# A nanobody against the N-terminal domain of an actinomycete L-asparaginase-type protein

The surface covered by this nanobody consisted of a helix, the exposed edge of a neighbouring β-strand and the loops around them. It offered a small hydrophobic patch, free backbone groups along the strand and a rim of charged side chains. The target was an L-asparaginase N-terminal domain-containing protein from Actinomycetes, and the sequence used may represent just one domain of it.

Target sequence: MTDRILVLTTGGTIDKEYSLAGELVIGAPTVPRLLEPVLSTLEFRVEEVLAKDSLDLDDDDRALIRQRVLEAEEDRIVLTHGTDTMTATAEAIGTVRDRVVVLTGAMQPARMRDSDASFNLGAAVAAVQLLPPGVYVAMSGRVLPAGAVVKDRAAGVFLPA

Starting nanobody (VHH): QLQLVESGGGLVQAGGSLRLSCTASGFTGVMGWFRQGPGKEREFVASIGRNGGVTYYADSVKGRFTISRDNAKNTLYLQMNSLKSEDTAVYYCATTEGNEEAWYEEDEYAYWGKGTRVTVSS

The predicted pose of the binder on its target:
């Protein structure tokens, strides 16, 4: 086993930026920039799977995400994902017995100074090193198993189900 | 003036391996490899953070190519395995100056080498 964490990116608000036309669109993965200031002997391999808003994901997209999680060499995987259907993807990945998968994202684009992106990514990186094999969501200061977490859309937070 | 010099290009059979090197004459930031195939626009291949701990790969090369750096030698590497004919290109080494937002965007890279040619024969 390497001391390496795989980060899979799928788009969502964490990766949004303003286009020249003034529209908020999904751009390049922001995870490399967010991780660069971290002085560590940990290695991170970043891989873009998709670049979509989570409301635009279909069953084939979720199956692709699941395939990439299961075929990964690394047994510690962080997955960045749009928040609206993050819990659906967590459940679609299903039972994993030989790796730790932690989904996270951001309510505000990572490019914004007050974004929750760095906080959530840090929580996911910590969780992936400590939790038993399984699928988890790290959002809103909580780390909860797939199937035990819901997004409260009115409050903009993730809570125990 | 910062100089980046690529080496290690050559002719290789499909399925083979090749290792590229890029030596820098001074301070470097985030480093990357780009390539330009015949009749194609230059495209991103891989990038690596300042301390070597964060790597990012184009989808077309993931699992086959490995980027690494040795900061004591001011040298960037690209190990290319399972080479395919579509990997035929001039490979360029590049580095940022700072404040990089997207590591795959050419415009983020301030300094560029002159390139080294890789030809993959079938």
């Amino acid at each position: 086993m390497t001391d390496r964490i795989l980060v899979l990116t799928t788009g969502g608000t964490i990766d949004k930026e303003y286009s020249l036309a003034g529209e908020l669109v999904i751009g390049a993965p922001t995870v490399p920039r967010l991780l660069e200031p971290v002085l560590s002997t940990l290695e991170f391999r970043v891989e873009e799977v998709l670049a979509k808003d989570s409301l635009d994901l279909d069953d084939d997209d979720r199956a692709l995400i699941r395939q990439r999680v299961l075929e990964a060499e690394e047994d510690r995987i962080v997955l960045t994902h749009g928040t609206d259907t993050m819990t659906a993807t967590a459940e679609a990945i299903g039972t994993v017995r030989d790796r730790v998968v932690v989904l996270t994202g951001a309510m505000q684009p990572a490019r914004m100074r007050d974004s929750d992106a760095s906080f959530n990514l840090g929580a996911a990186v910590a969780a992936v090193q400590l939790l038993p094999p399984g699928v988890y969501v790290a959002m809103s200061g909580r780390v909860l198993p797939a199937g035990a977490v819901v997004k409260d859309r009115a409050a903009g937070v993730f809570l125990p189900a | 003036q910062l100089q980046l010099v690529e080496s290690g290009g050559g002719l290789v059979q499909a399925g083979g391996s090749l290792r590229l090197s890029c030596t820098a004459s001074g301070f470097t930031g985030v480093m990357g490899w780009f390539r330009q195939g015949p009749g194609k626009e230059r495209e991103f291949v891989a990038s690596i953070g300042r301390n070597g701990g964060v790597t990012y790969y184009a989808d077309s090369v993931k699992g086959r190519f490995t980027i690494s750096r040795d900061n004591a030698k001011n040298t960037l590497y690209l190990q290319m395995n399972s080479l395919k004919s579509e990997d035929t290109a001039v490979y360029y080494c590049a580095t940022t100056e700072g404040n990089e937002e997207a590591w795959y965007e050419e415009d983020e890279y301030a300094y560029w080498g002159k390139g080294t040619r890789v030809t993959v024969s079938s």

All structures and binding effects described here were computed, and none was measured. Residues are numbered sequentially along each chain, without an antibody numbering scheme. Each mutant was made from the best design so far and compared with it.

## The strand edge and the adjoining loop

The first mutant combined Gly49Arg and Thr55Met. Binder Gly49 had only grazed target Glu36, while Thr55 had formed backbone hydrogen bonds with target Phe44 and Val46. Predicted affinity fell sharply, and the swaps were dropped. The mutant could not be placed reliably on the target. An arginine may not have fitted where glycine sat, or methionine may have disturbed the strand pairing, but the two effects could not be separated.

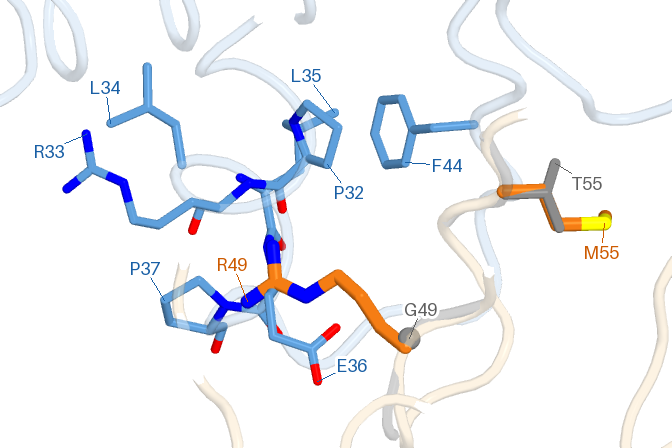
Gly49Arg and Thr55Met are laid onto the earlier pose near target Glu36 and Phe44, with old side chains in gray, new ones in orange and target residues in blue. Only one of the repeated predictions is pictured each time, with dashes for its possible hydrogen bonds; the text goes by what most predictions agree on, which may be fewer bonds.

Asn51Asp was paired with Trp103Glu. Binder Asn51 had lain at the fringe of the target loop from Val38 to Ser40, and Trp103 had rested against Pro32 and Glu36 of the target helix. This mutant was predicted to bind far more weakly. No dependable pose emerged, though losing a broad aromatic surface and bringing negative charge toward Glu36 were both plausible costs.

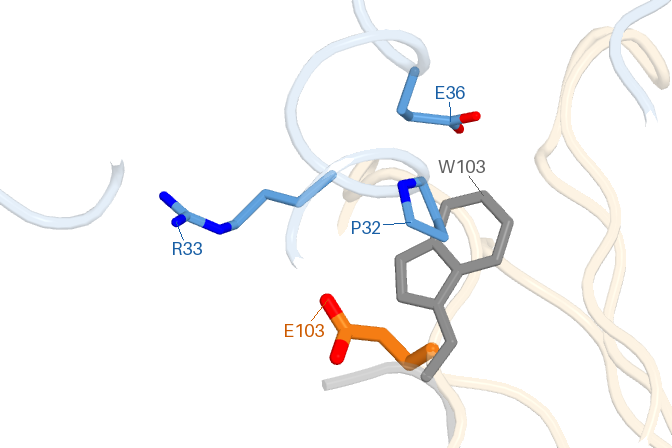
Trp103Glu is overlaid on the earlier pose beside target Pro32, Arg33 and Glu36.

Asn51Ser changed only the binder asparagine that skimmed target Val38, Leu39 and Ser40. The swap was predicted to be damaging and was not kept. The resulting pose was uncertain, and such faint original contacts did not explain the loss. Asparagine may have helped to shape the binder's own loop.

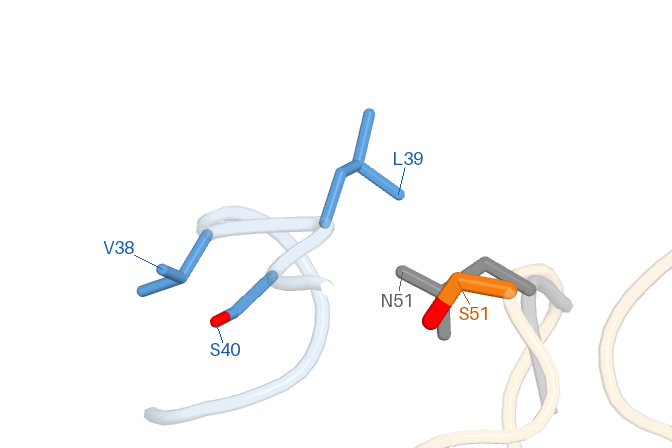
Asn51Ser is shown next to target Val38, Leu39 and Ser40.

## The hydrophobic patch between helix and strand

Val54Glu and Tyr104Ile were made together. Binder Val54 had nestled among target Pro32, Leu35 and Phe44, and Tyr104 had leaned on target Ala28 and Pro29. The modelled interface deteriorated severely, leaving no trustworthy contacts to inspect. Burying a carboxylate among nonpolar side chains is usually costly, which made Glu54 a reasonable suspect, although this mutant did not isolate it.

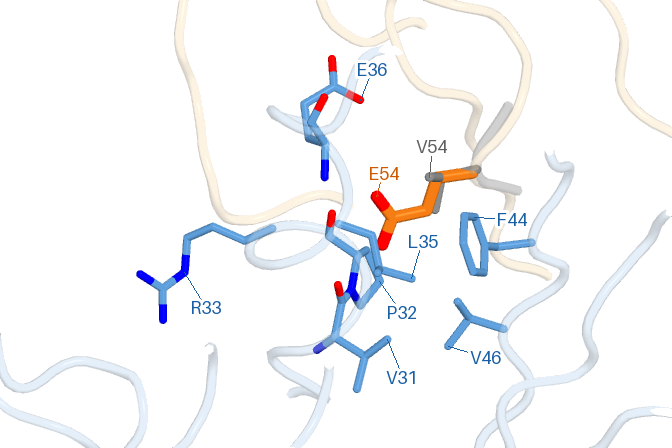
Val54Glu is superimposed on the earlier pose among target Pro32, Leu35, Phe44 and Val46.

Another mutant carried Gly49His, at the glycine just within reach of target Glu36, and Tyr56Val, at a ring that had covered target Pro29, Pro32 and Val46. It was predicted to bind much worse, and its position on the target was unresolved. Valine was probably too short to span those residues, and histidine may have crowded the space beside the helix.

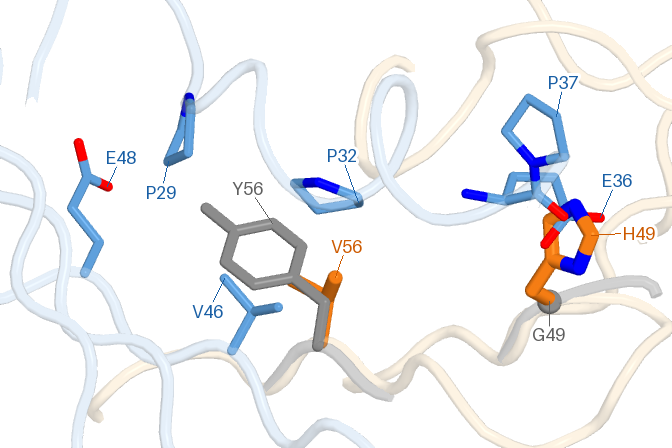
Tyr56Val and Gly49His are laid onto the earlier pose with target Pro29, Pro32, Glu36 and Val46.

Ala102Ile and Trp103Tyr altered adjacent residues in the binder's long CDR3 loop. The alanine had brushed target Ala28, and the tryptophan had lain across target Pro32 and Glu36. A large fall in predicted affinity followed, with no credible model of the complex. Tyrosine kept an aromatic ring but may have covered too little of the helix, or the branched isoleucine may have displaced the loop.

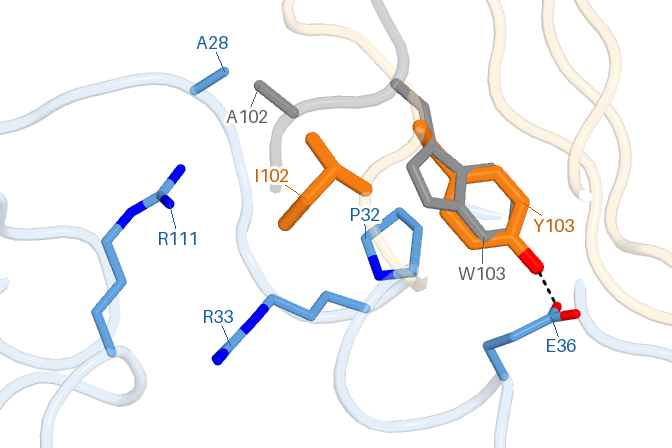
Trp103Tyr and Ala102Ile appear with target Ala28, Pro32, Arg33, Glu36 and Arg111.

Val54Leu added a single carbon to the binder side chain seated against target Pro32, Leu35 and Phe44. The swap was predicted to be highly damaging, and the binder no longer settled into a convincing pose. Because leucine is also hydrophobic, the result suggested that this site selected for size and shape. Valine's β-branching may also have favoured the extended backbone needed beside the target strand.

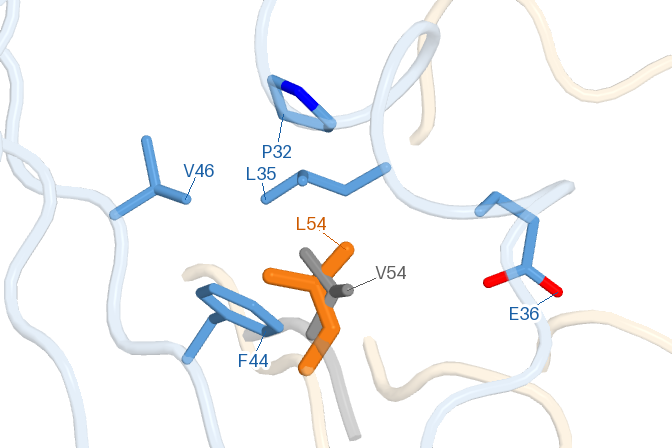
Val54Leu is shown against target Pro32, Leu35 and Phe44.

## Around the target helix and its flanking loops

Asn51Tyr and Ala102Phe placed aromatic rings at two peripheral binder positions, which had made only glancing contact with the target's Val38 to Ser40 loop and with its Ala28, respectively. The pair was predicted to bind more weakly. With no reliable pose, there was no sign that either ring had found useful packing. The loss resembled that of Asn51Ser, so removing the asparagine might have been enough to cause it.

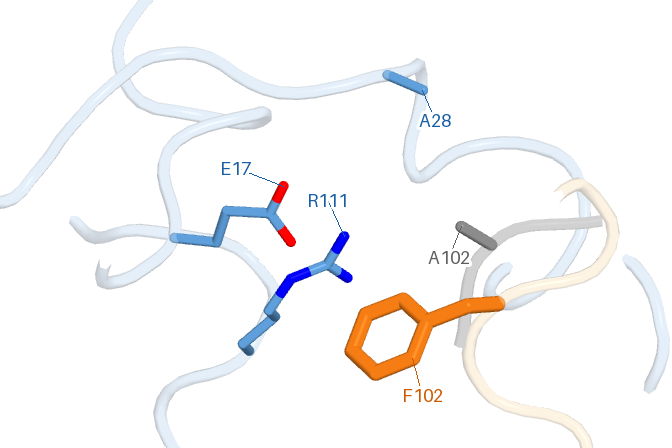
Ala102Phe is drawn near target Glu17, Ala28 and Arg111.

Arg50Tyr replaced a binder arginine that had engaged target Glu36 through a salt bridge, a backbone hydrogen bond and side-chain packing. Predicted affinity fell. The tyrosine's contacts could not be established, but a rigid, neutral ring was probably a poorer neighbour for the glutamate than a flexible, positive chain.

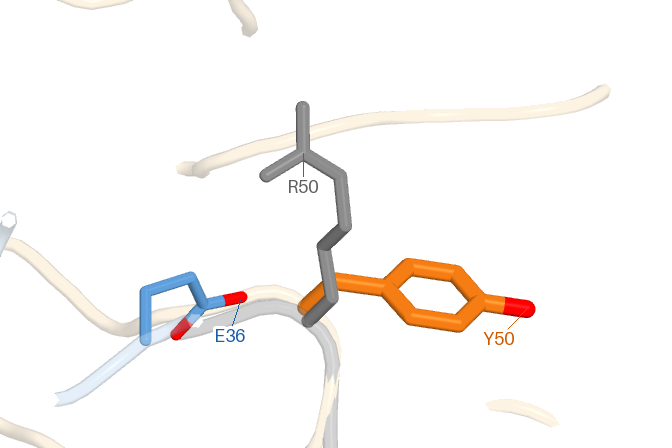
Arg50Tyr is shown beside target Glu36.

Asn51Asp was then tried alone, turning the amide near target Val38, Leu39 and Ser40 into an acid of almost the same shape. This mutant was predicted to bind worse and gave no clear pose. Serine, tyrosine and aspartate had now all accompanied losses, consistent with a structural role for asparagine. The drop was smaller than when Trp103Glu was also present, which implied that the tryptophan swap had done harm of its own.

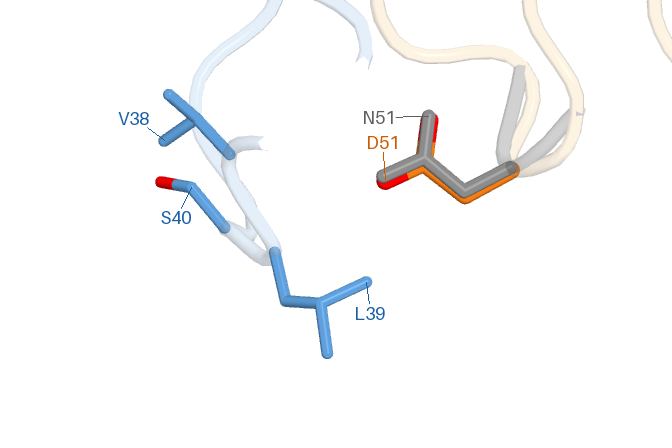
Asn51Asp appears alongside target Val38, Leu39 and Ser40.

Val54Ser put a small polar residue where the binder's valine had met target Pro32, Leu35 and Phe44. Predicted affinity dropped steeply, and the starting nanobody remained the best design so far. The pose was too uncertain to read, but serine likely left the hydrophobic patch underfilled. Taken with the leucine and glutamate mutants, this pointed to a need for a compact, branched, nonpolar side chain.

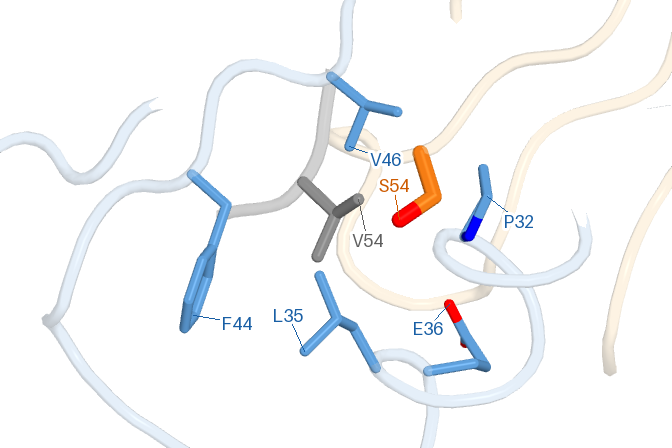
Val54Ser is shown among target Pro32, Leu35, Phe44 and Val46.

Arg50Lys exchanged the binder's salt-bridge partner for target Glu36 for another basic residue. The swap was predicted to be tolerated, with essentially no change, and arginine was retained. Lys50 kept the backbone hydrogen bond and the packing against Glu36 but formed no salt bridge. That bridge therefore seemed dispensable, while the contrast with tyrosine suggested that a long, flexible, positive side chain suited the position.

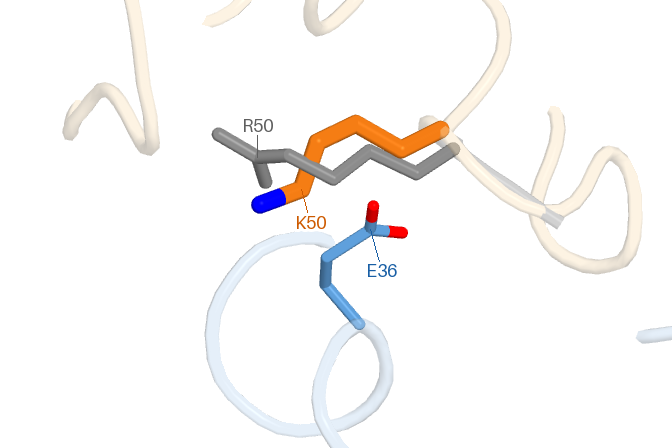
Arg50Lys is drawn with target Glu36.

Tyr104Ser removed the binder ring that had rested on target Ala28 and Pro29, just before the helix. The mutant was predicted to bind far more tightly and became the best design so far.

Ser104 hardly reached those two residues, but contacts changed elsewhere. Binder Tyr57 gained a backbone hydrogen bond with target Val46, Trp103 gained packing against target Arg33, and Glu105 came to rest on target Ala28. Binder Lys62 lost its salt bridge to target Glu47. The bulky tyrosine may have propped the binder away from the surface, so that removing it allowed the strand pairing to extend. A side chain can evidently make contacts and still be a net cost in the model.

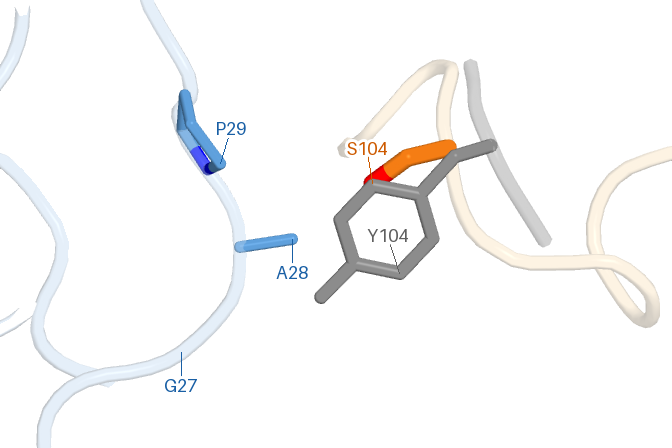
Tyr104Ser is shown near target Gly27, Ala28 and Pro29.

## The strand edge and the charged rim

With Ser104 in place, Val30His was combined with Tyr56Lys. Binder Val30 had been in marginal contact with target Glu36, whereas Tyr56 had lain over target Pro29, Pro32 and Val46. The modelled interface deteriorated greatly, and neither swap was kept. No firm pose was available. Aromatic rings pack well against prolines, so lysine may have been a poor substitute, though a contribution from His30 could not be excluded.

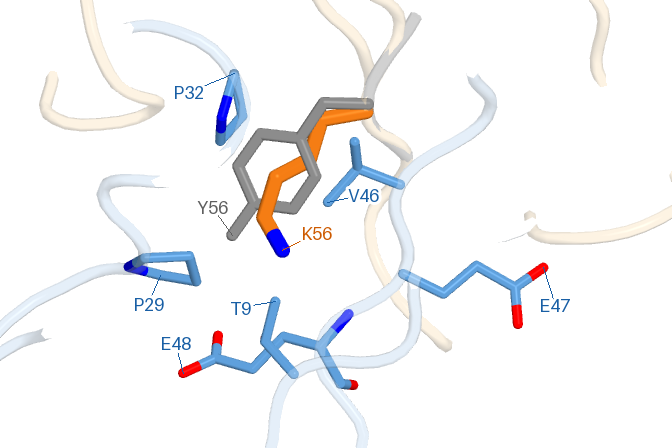
Tyr56Lys is overlaid on the earlier pose near target Pro29, Pro32 and Val46.

Gly53Arg and Glu100Pro were also introduced into the Ser104 design. Binder Gly53 had paired through its backbone with target Phe44, and Glu100 had held a negative charge close to target Glu36. Predicted affinity rose, and both swaps were carried forward.

Arg53 preserved the backbone bond and added a salt bridge to target Glu43, while Pro100 only skirted target Arg33. Binder Asn99 now hydrogen-bonded to the backbone of Arg33 and packed against both Arg33 and Glu36. In exchange, binder Arg50 lost its packing and salt bridge with Glu36, and Trp103 lost its contact with Arg33. The gain could have come from the new charge pair, from relief of the repulsion, or from a stiffer CDR3 loop, and neither swap was tested alone.

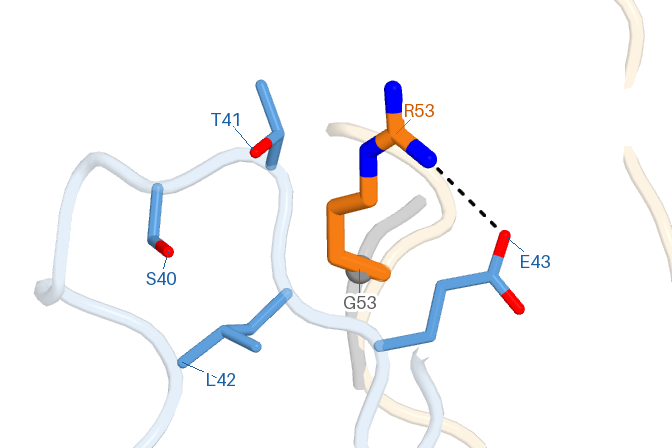
Gly53Arg is shown beside target Ser40, Thr41, Leu42 and Glu43.

On that background, Gly49Arg was paired with Arg53Trp. Binder Gly49 had sat at the edge of target Glu36, and Arg53 had bonded to target Glu43 and the Phe44 backbone. The combination was predicted to be very damaging and was discarded. Although the complex could not be modelled with confidence, tryptophan could not have kept the salt bridge. Every mutant that enlarged Gly49 had also fared very poorly, hinting at a lack of room there, but each had carried a second swap.

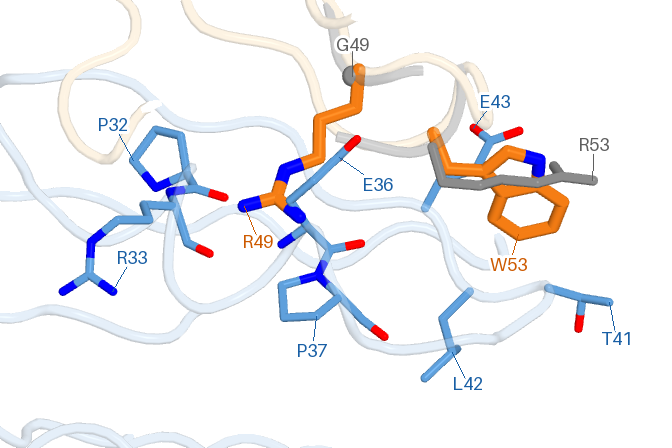
Arg53Trp and Gly49Arg are laid onto the earlier pose with target Glu36, Pro37, Thr41 and Glu43.

Tyr56Lys and Trp103Asp put charges in place of two binder aromatics that had shared target Pro32, with the tyrosine also touching Pro29 and Val46 and the tryptophan also touching Glu36. Binding was predicted to be far weaker, and no well-defined pose remained. The pair probably stripped much of the nonpolar cover from the helix, and Asp103 may also have been repelled by Glu36.

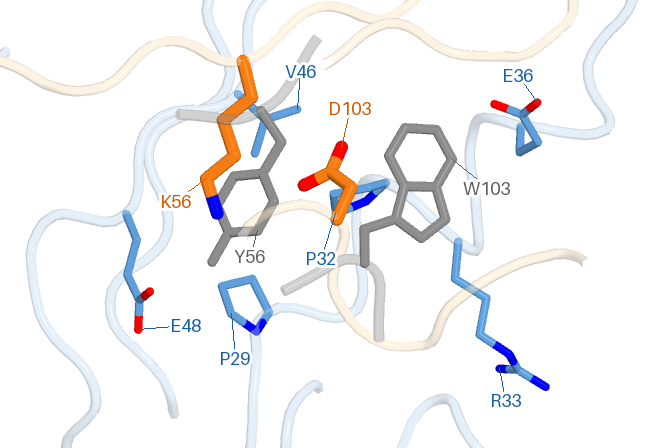
Tyr56Lys and Trp103Asp appear with target Pro29, Pro32, Arg33, Glu36 and Val46.

## The interface as a whole

The best design overall carried Gly53Arg, Glu100Pro and Tyr104Ser. It was predicted to bind far better than the starting nanobody, and its interface was modelled with confidence.

Final sequence: QLQLVESGGGLVQAGGSLRLSCTASGFTGVMGWFRQGPGKEREFVASIGRNGRVTYYADSVKGRFTISRDNAKNTLYLQMNSLKSEDTAVYYCATTEGNPEAWSEEDEYAYWGKGTRVTVSS

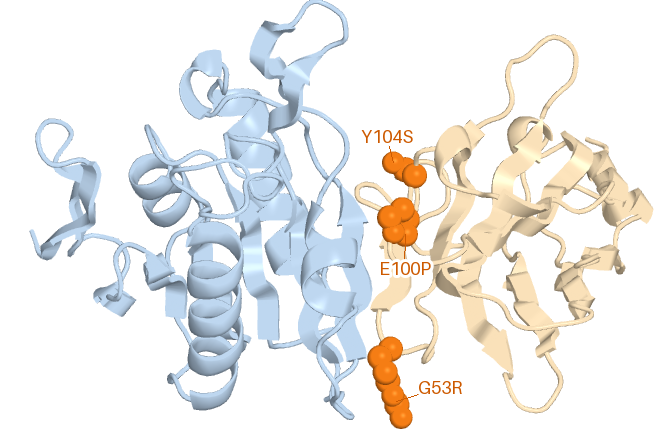
The whole final complex is shown with the target in pale blue, the binder in pale orange and the side chains changed by Gly53Arg, Glu100Pro and Tyr104Ser as orange spheres.

The predictions favoured a binder that paired with the target's strand edge and covered the patch around its Pro32. The backbones of binder residues 53, 55 and 57 supplied the pairing with target Phe44 and Val46. Position 54 needed a compact, branched hydrophobe, since both leucine and serine were far inferior to valine. Large aromatics at 56 and 103 appeared to complete the cover, although that evidence came from double mutants.

At the rim, the favoured design mostly complemented the target's charges, with binder Arg53, Asp59, Lys62 and Glu101 facing target Glu43, Arg68, Glu71 and Arg33, respectively. Binder position 50 accepted either arginine or lysine beside target Glu36. The predictions also preferred asparagine at 51, a small serine at 104 and, together with Arg53, a neutral proline at 100. They argued against charged or resized side chains on the hydrophobic patch, a tyrosine ring at 50 or 104 and, less certainly, bulk at position 49 or acidic groups near target Glu36.